Substitutions in a minibinder against a bacterial CENP-V/GFA domain-containing protein

The binder covers a surface of this CENP-V/GFA domain-containing protein made of strands, the end of a short helix and several loops. Exposed backbone lies there among methionine, leucine, tryptophan and charged side chains. The binder, 78 residues long, meets it with a helix and the adjoining strands and loops.

Target sequence: MSLKKYNGSCHCGKIRYELDLDLSKGTSKCNCSYCSKVRNWSSMVKPNAFHLITGENELGSYQFGTKSATHQFCKNCGVRLFTKGHLEELGGAFISVSLATLDNVDLEELITSPLWYADGLHNNWRTQPSEIRHL

Starting binder: GEREREIYRYEDIYLELISKEEKDGKVHATFRLIDKKDKNGKPINDEITQIYPLNISEETAGSMAGQWLIFALLHSNQ

Structure prediction before any mutation:
């Protein structure tokens, strides 16, 4: 268990953030249609662990379906960085941060981090998909 | 066996370990959300079973279960 401070950014550098994250607490992937297209691999934090440093004006937002989550990307370079959600029954706001946008993470940290898979394609969020090799 | 309640946490979400079994070199552990109610005041009694290798701690498994339940409930609120 090792909480660390990471820096993250989009590709063009216009959006930068800081993140307090313990990768040993778990990472996730999902096979739903959106996650499949962005190749989502993320970790969830509370907003107090996340701080946008620059680029607020460069953030675009995308919602679909129930619009319960807001997916944010760089309007200049297109990189999706994080997804913000809110669920009042379970503590309110959460931020799911794309691990691909962390700048100074050690590859071994990523490789050895616990990883679970959500079967969002079948709306079966309590079981792993039968196929995960392509995610 | 007889044991105290084992409570694990992801942020402000608490989960009770209600069963655990080692099978084929992996742990199958079921966690239950505790002390939460939906918008109608009914208890949210969601459970999820984590299957993980022996080198993953129970605390980590509980954190992942909490995160997974957030995803499940978020997508159920339509």
């Amino acid at each position: 268990m090792s909480l660390k401070k990471y820096n993250g950014s989009c590709h063009c550098g216009k959006i930068r953030y800081e993140l307090d994250l313990d990768l040993s607490k778990g990472t996730s992937k999902c096979n739903c249609s959106y996650c499949s297209k962005v190749r989502n691999w993320s970790s969830m934090v509370k907003p107090n662990a996340f701080h946008l440093i620059t680029g607020e004006n460069e953030l675009g937002s995308y919602q679909f379906g129930t619009k319960s989550a807001t997916h944010q990307f760089c309007k200049n370079c297109g990189v999706r960085l994080f997804t913000k959600g809110h669920l009042e029954e379970l503590g309110g706001a959460f931020i799911s941060v794309s691990l691909a946008t962390l700048d100074n993470v050690d590859l071994e940290e990523l490789i050895t981090s616990p990883l679970w898979y959500a079967d969002g394609l079948h709306n079966n969020w309590r079981t792993q998909p039968s196929e995960i090799r392509h995610l | 066996g007889e044991r105290e309640r084992e409570i694990y946490r992801y942020e402000d979400i608490y989960l009770e370990l209600i069963s655990k079994e080692e099978k084929d070199g992996k742990v199958h552990a079921t966690f239950r959300l505790i002390d939460k109610k939906d918008k109608n005041g009914k208890p949210i009694n969601d459970e999820i079973t984590q299957i993980y290798p022996l080198n993953i701690s129970e605390e980590t498994a509980g954190s992942m279960a909490g995160q997974w339940l957030i995803f499940a409930l978020l997508h159920s609120n339509q």

Every structure and effect described here comes from computer prediction, and none is measured. Each variant is built on and compared with the parent, the best design up to that point. Substitutions are always in the binder.

Y14->T replaces a strand tyrosine that has no steady contact with the target. Is this variant predicted to out-bind the parent?

Result: Yes, and it becomes the parent. T14 makes no steady contact either, though binder Q67 now rests on target W116 and binder Q78 on target S68. Threonine suits strands, so the benefit may be indirect.

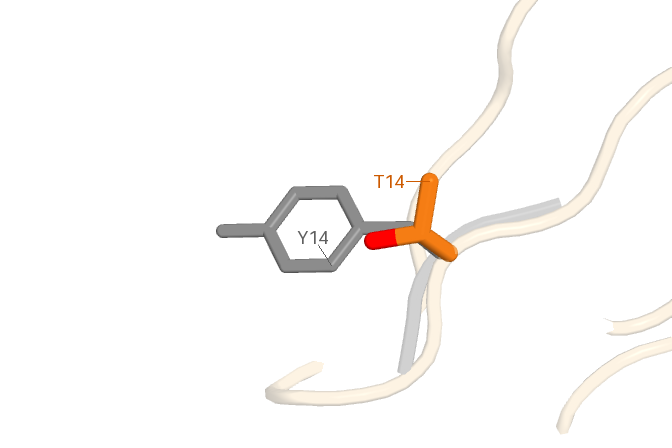
Y14->T, with no target residue near enough to draw; close-ups show the old side chain in gray, the new in orange and target residues in blue. Each close-up shows one of several predicted models, with close polar atoms joined by dashes; the text follows the consensus of the predictions, so the two can differ.

W68->V/I70->F alters two helix positions. W68 lies against target W116 and W125 through Q128, hydrogen-bonding to the W125 backbone, while I70 touches target M44, L90 and F94. If built, would this variant be expected to beat the parent?

Result: Probably not; it would fall far short. F70 keeps the same partners, but V68 reaches only W116. Losing the hold on the W125 loop is a plausible cause, though neither substitution is tested alone.

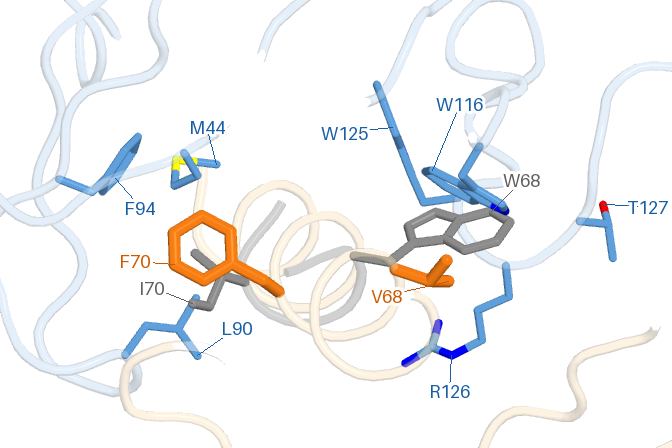
W68->V/I70->F with target M44, L90, F94, W116 and W125 to T127.

I13->F changes a strand residue resting on target L90. Does it give better predicted affinity than the parent has?

Result: No, poorer affinity. F13 still touches L90, but binder L33 and K36 lose it, and binder Y10 stops packing against target M44. The larger ring may crowd its neighbors.

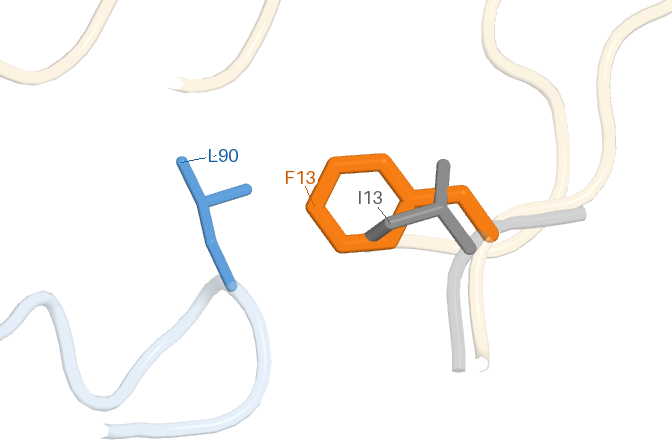
I13->F beside target L90.

S76->E replaces a helix serine that only grazes target R126. Is the prediction a gain, a loss or a wash?

Result: A gain, and the substitution is carried forward. E76 lies against target W125 and forms a salt bridge with R126, which binder D46 also engages. A longer, acidic side chain likely helps by reaching that positive charge.

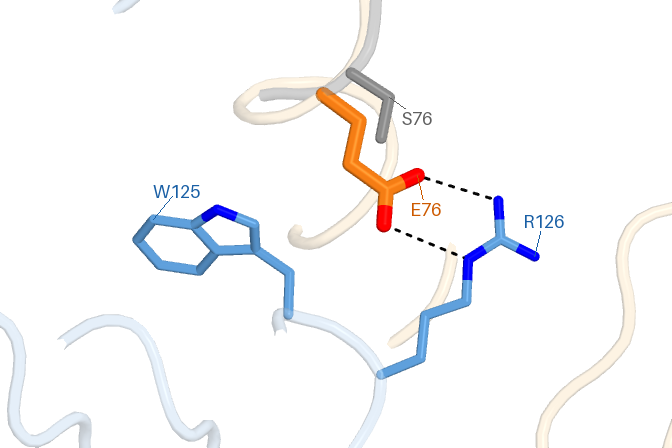
S76->E with target W125 and R126.

In I48->V/L73->Y, the original strand isoleucine touches target R126 and the helix leucine touches target L90. What consequence does the pair have for modelled binding?

Result: Binding becomes weaker. V48 keeps R126, and Y73 adds target L87 to L90, but binder Y10 again loses its packing on target M44. The contacts do not show which substitution is responsible.

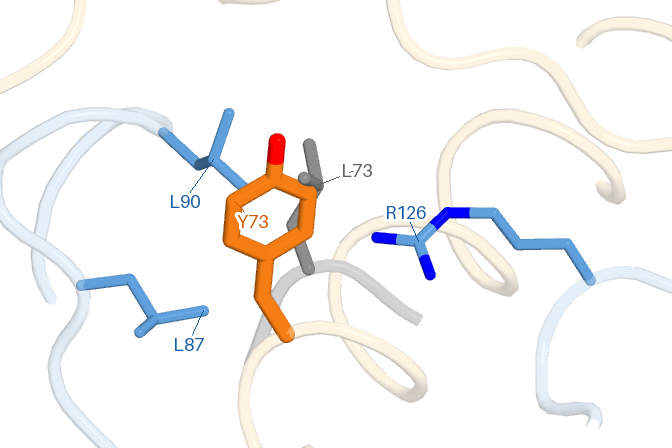
L73->Y with target L87, L90 and R126.

T49->I/T60->S changes a strand threonine with no steady target contact and a helix threonine resting on target P114. Which word fits the predicted binding, stronger or weaker?

Result: Weaker, by a wide margin. I49 makes a backbone-to-backbone hydrogen bond with target R126, while S60 bonds to the target S24 backbone and leaves P114. Serine lacks threonine's methyl group, which may explain the lost packing but need not explain the outcome.

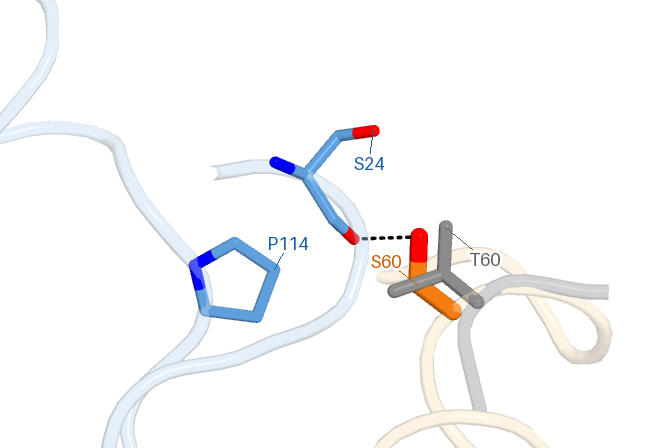
T60->S with target S24 and P114.

T49->I now comes alone, at that same noncontacting strand position. Can it out-bind the parent in the model?

Result: No, it falls far short, so this substitution suffices for a large loss. The backbone bond to target R126 reappears, but binder Y10, F71 and L74 lose packing on target M44, W116 and S68, respectively. Isoleucine may alter how the binder sits.

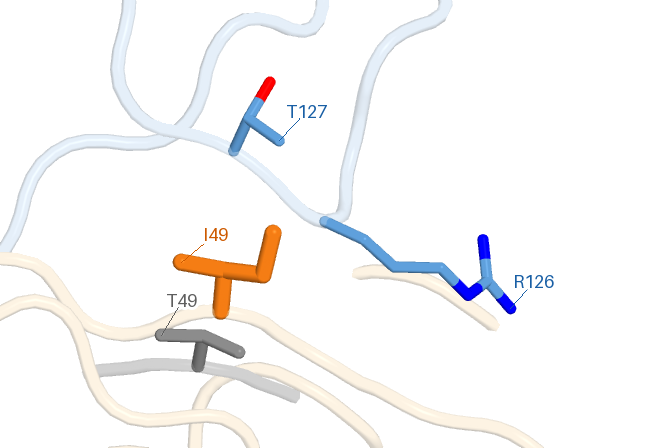
T49->I with target R126 and T127.

D46->M replaces the loop aspartate that lies against target R126 and forms a salt bridge with it. Would this variant be expected to bind better than the parent?

Result: Probably not; it would be much weaker. M46 has no steady target contact, and binder W68 also loses R126. Uncharged methionine cannot pair with arginine, the likely reason for the drop.

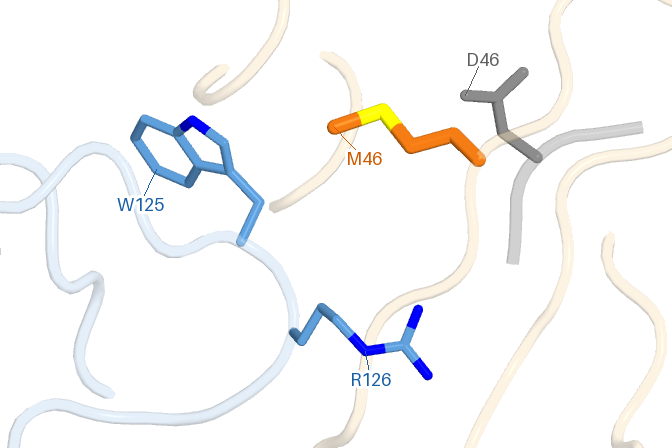
D46->M with target W125 and R126.

W68->Q/F71->V replaces two helix aromatics. In this parent, W68 touches target W116, R126 and T127 and bonds to the W125 backbone, while F71 touches target C30, W116, A118 and W125. Does computed affinity improve?

Result: Yes, and this variant becomes the parent. Q68 keeps W116, R126 and the hydrogen bond, and V71 keeps both target tryptophans. Binder M64 gains target L115, and binder A72 gains R126. Smaller side chains may let the helix settle better, with glutamine preserving a bond that valine at 68 cannot make. The credit belongs to the pair.

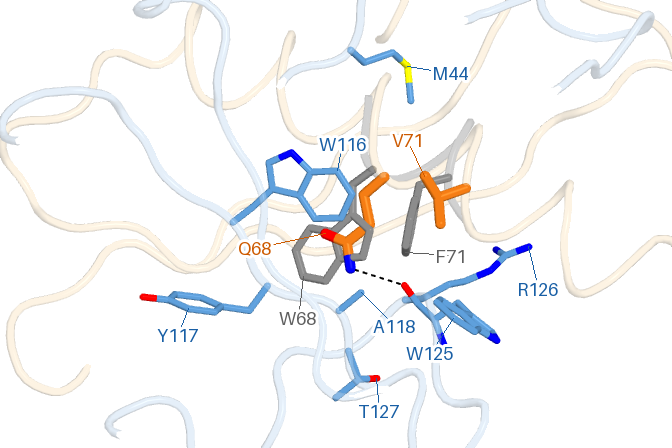
W68->Q/F71->V with target M44, W116 to A118 and W125 to T127.

I34->L swaps a loop residue that has no steady target contact. Does the model show a gain, a loss or a wash?

Result: A wash, so the parent stays. L34 also sits clear of the target, and binder D46 loses its packing on target R126 without evident cost. Similar side chains seem interchangeable here.

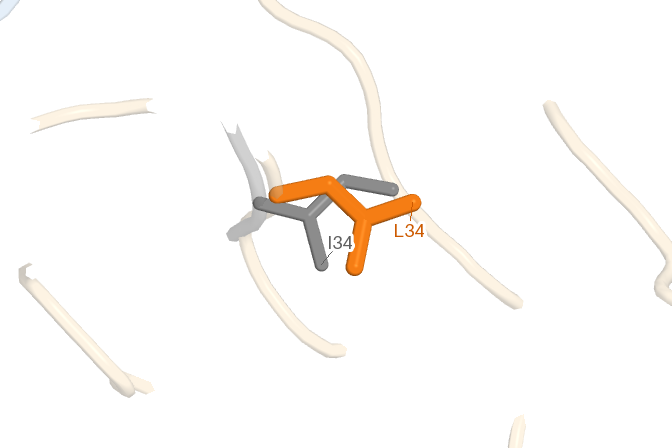
I34->L, with no target residue near enough to draw.

Y10->V/K39->R changes a strand tyrosine that covers target M44 and bonds to its backbone, plus a loop lysine with no steady contact. What happens to predicted binding?

Result: It becomes weaker. R39 forms a salt bridge with target E89, but V10 loses the target altogether. Valine has neither the reach nor the hydroxyl of tyrosine, which plausibly outweighs the new charge pair, though the effects are not separated.

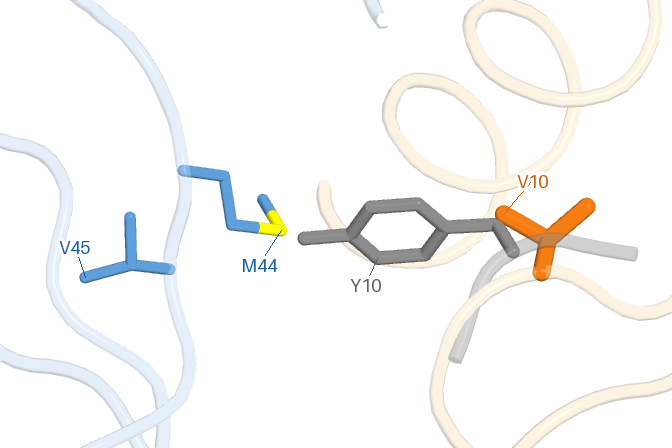
Y10->V with target M44 and V45.

In D12->Y/Q67->L, the original loop aspartate skims target L90 and G91. The helix glutamine touches target M44 and W116 and bonds to the K25 backbone. Is modelled binding stronger or weaker?

Result: Much weaker. Y12 settles on L90 and G91 while binder I13 and L33 lose L90, and L67 moves to target G26 and T27. Either crowding by tyrosine or leucine's inability to make the hydrogen bond could contribute.

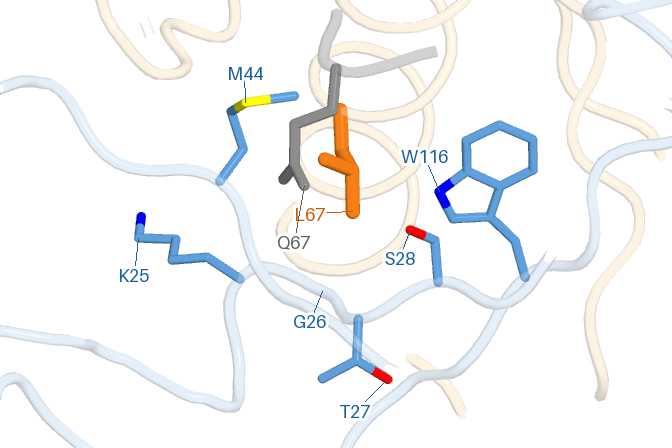
Q67->L with target K25 to S28, M44 and W116.

T49->I returns on the current parent, where the threonine just brushes target R126. Is it predicted to out-bind this parent?

Result: No, it again falls far short. I49 only grazes target R126 and T127, yet the binder shifts, with Y10 losing target M44 and L33 losing target L90. The cost seems to lie in overall placement, for reasons the local contacts leave unclear.

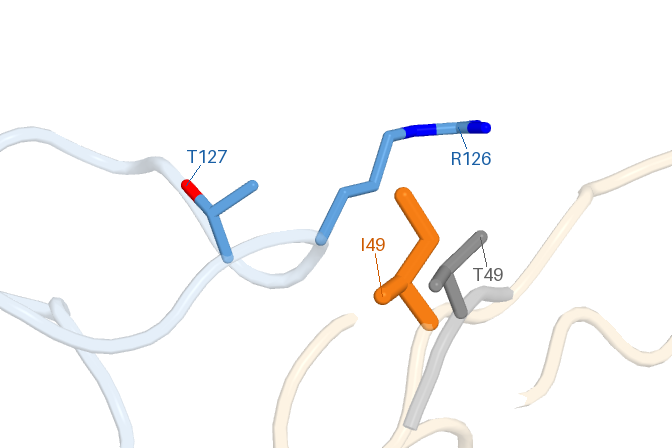
T49->I in the current parent, with target R126 and T127.

L74->P replaces a helix leucine lying against target S68 and F94. If made, would it be expected to beat the parent?

Result: Probably not; it would trail far behind. P74 touches only target L87, and binder S63, M64 and A72 each lose a contact. Proline lacks the backbone NH a helix relies on and probably distorts this one.

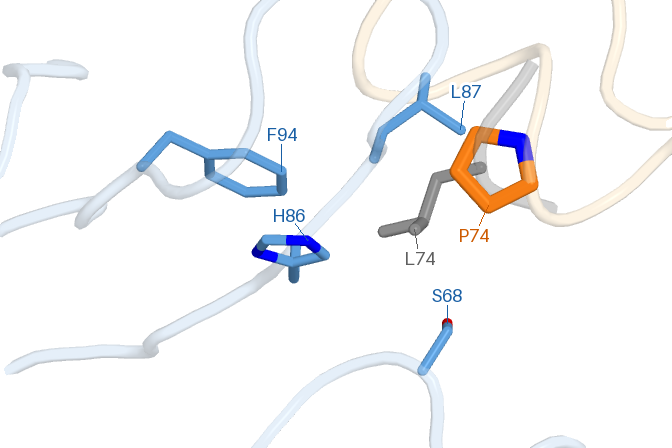
L74->P with target S68, H86, L87 and F94.

D38->E lengthens a loop aspartate that scarcely meets target E89. Does it give better computed affinity?

Result: No, about equal affinity, and the parent stays. E38 remains marginal. Binder K39 gains a salt bridge to E89 while binder D46 loses its bridge to target R126, changes that may offset each other.

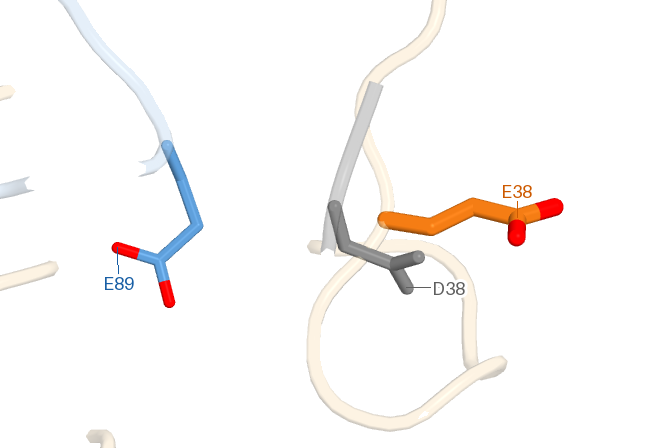
D38->E beside target E89.

Q67->E/V71->K puts charges in the helix. Q67 bonds to the target K25 backbone and touches M44 and W116, while V71 rests on target W116 and W125. Is the predicted effect a gain, a loss or a wash?

Result: A large loss. E67 keeps only M44, and K71 leaves the tryptophans to hydrogen-bond with target S28. Glutamate cannot donate a hydrogen bond as glutamine does, and lysine may fit poorly among these rings; either could be responsible.

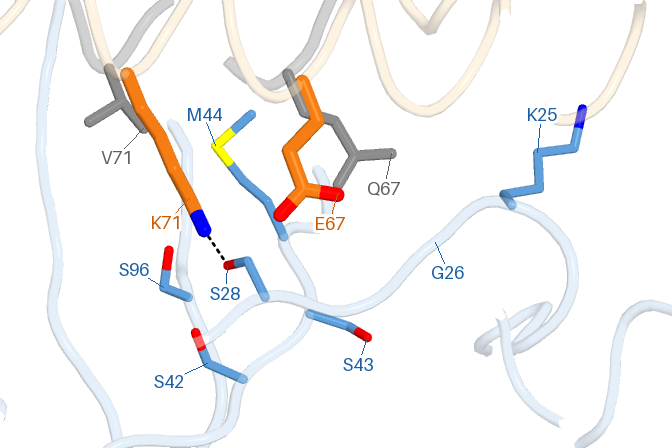
Q67->E/V71->K with target K25, G26, S28, S42 to M44 and S96.

The best design overall carries Y14->T/W68->Q/F71->V/S76->E. It is predicted to bind far better than the starting binder, and its interface is modelled with confidence.

Final binder: GEREREIYRYEDITLELISKEEKDGKVHATFRLIDKKDKNGKPINDEITQIYPLNISEETAGSMAGQQLIVALLHENQ

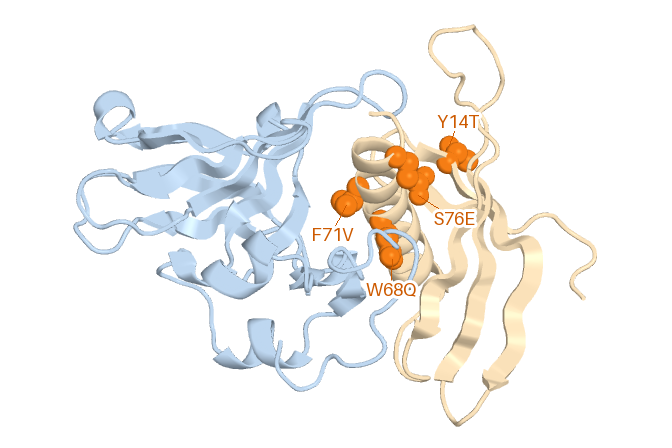
The final complex, with the target pale blue, the binder pale orange and side chains that differ from the start as orange spheres.

Against this target, the predictions favor an intact helix with nonpolar side chains at binder positions 64, 70, 71, 73 and 74, covering target M44, L90, F94, W116 and W125. Binder I13 and L33 add cover for L90. Hydrogen-bond donors suit the target's exposed backbone: binder Y10 at M44, Q67 at K25 and Q68 at W125. Acids at binder 46 and 76 suit target R126, and threonine is favored at binder 14 and 49.

Bulk is not required at binder 68 and 71, where glutamine and valine together are preferred to the aromatics. The predictions disfavor phenylalanine at 13, methionine at 46, isoleucine at 49 and proline at 74. On the less direct evidence of paired substitutions, they also disfavor removing the donors at 10, 67 or 68, or placing a charge at 71.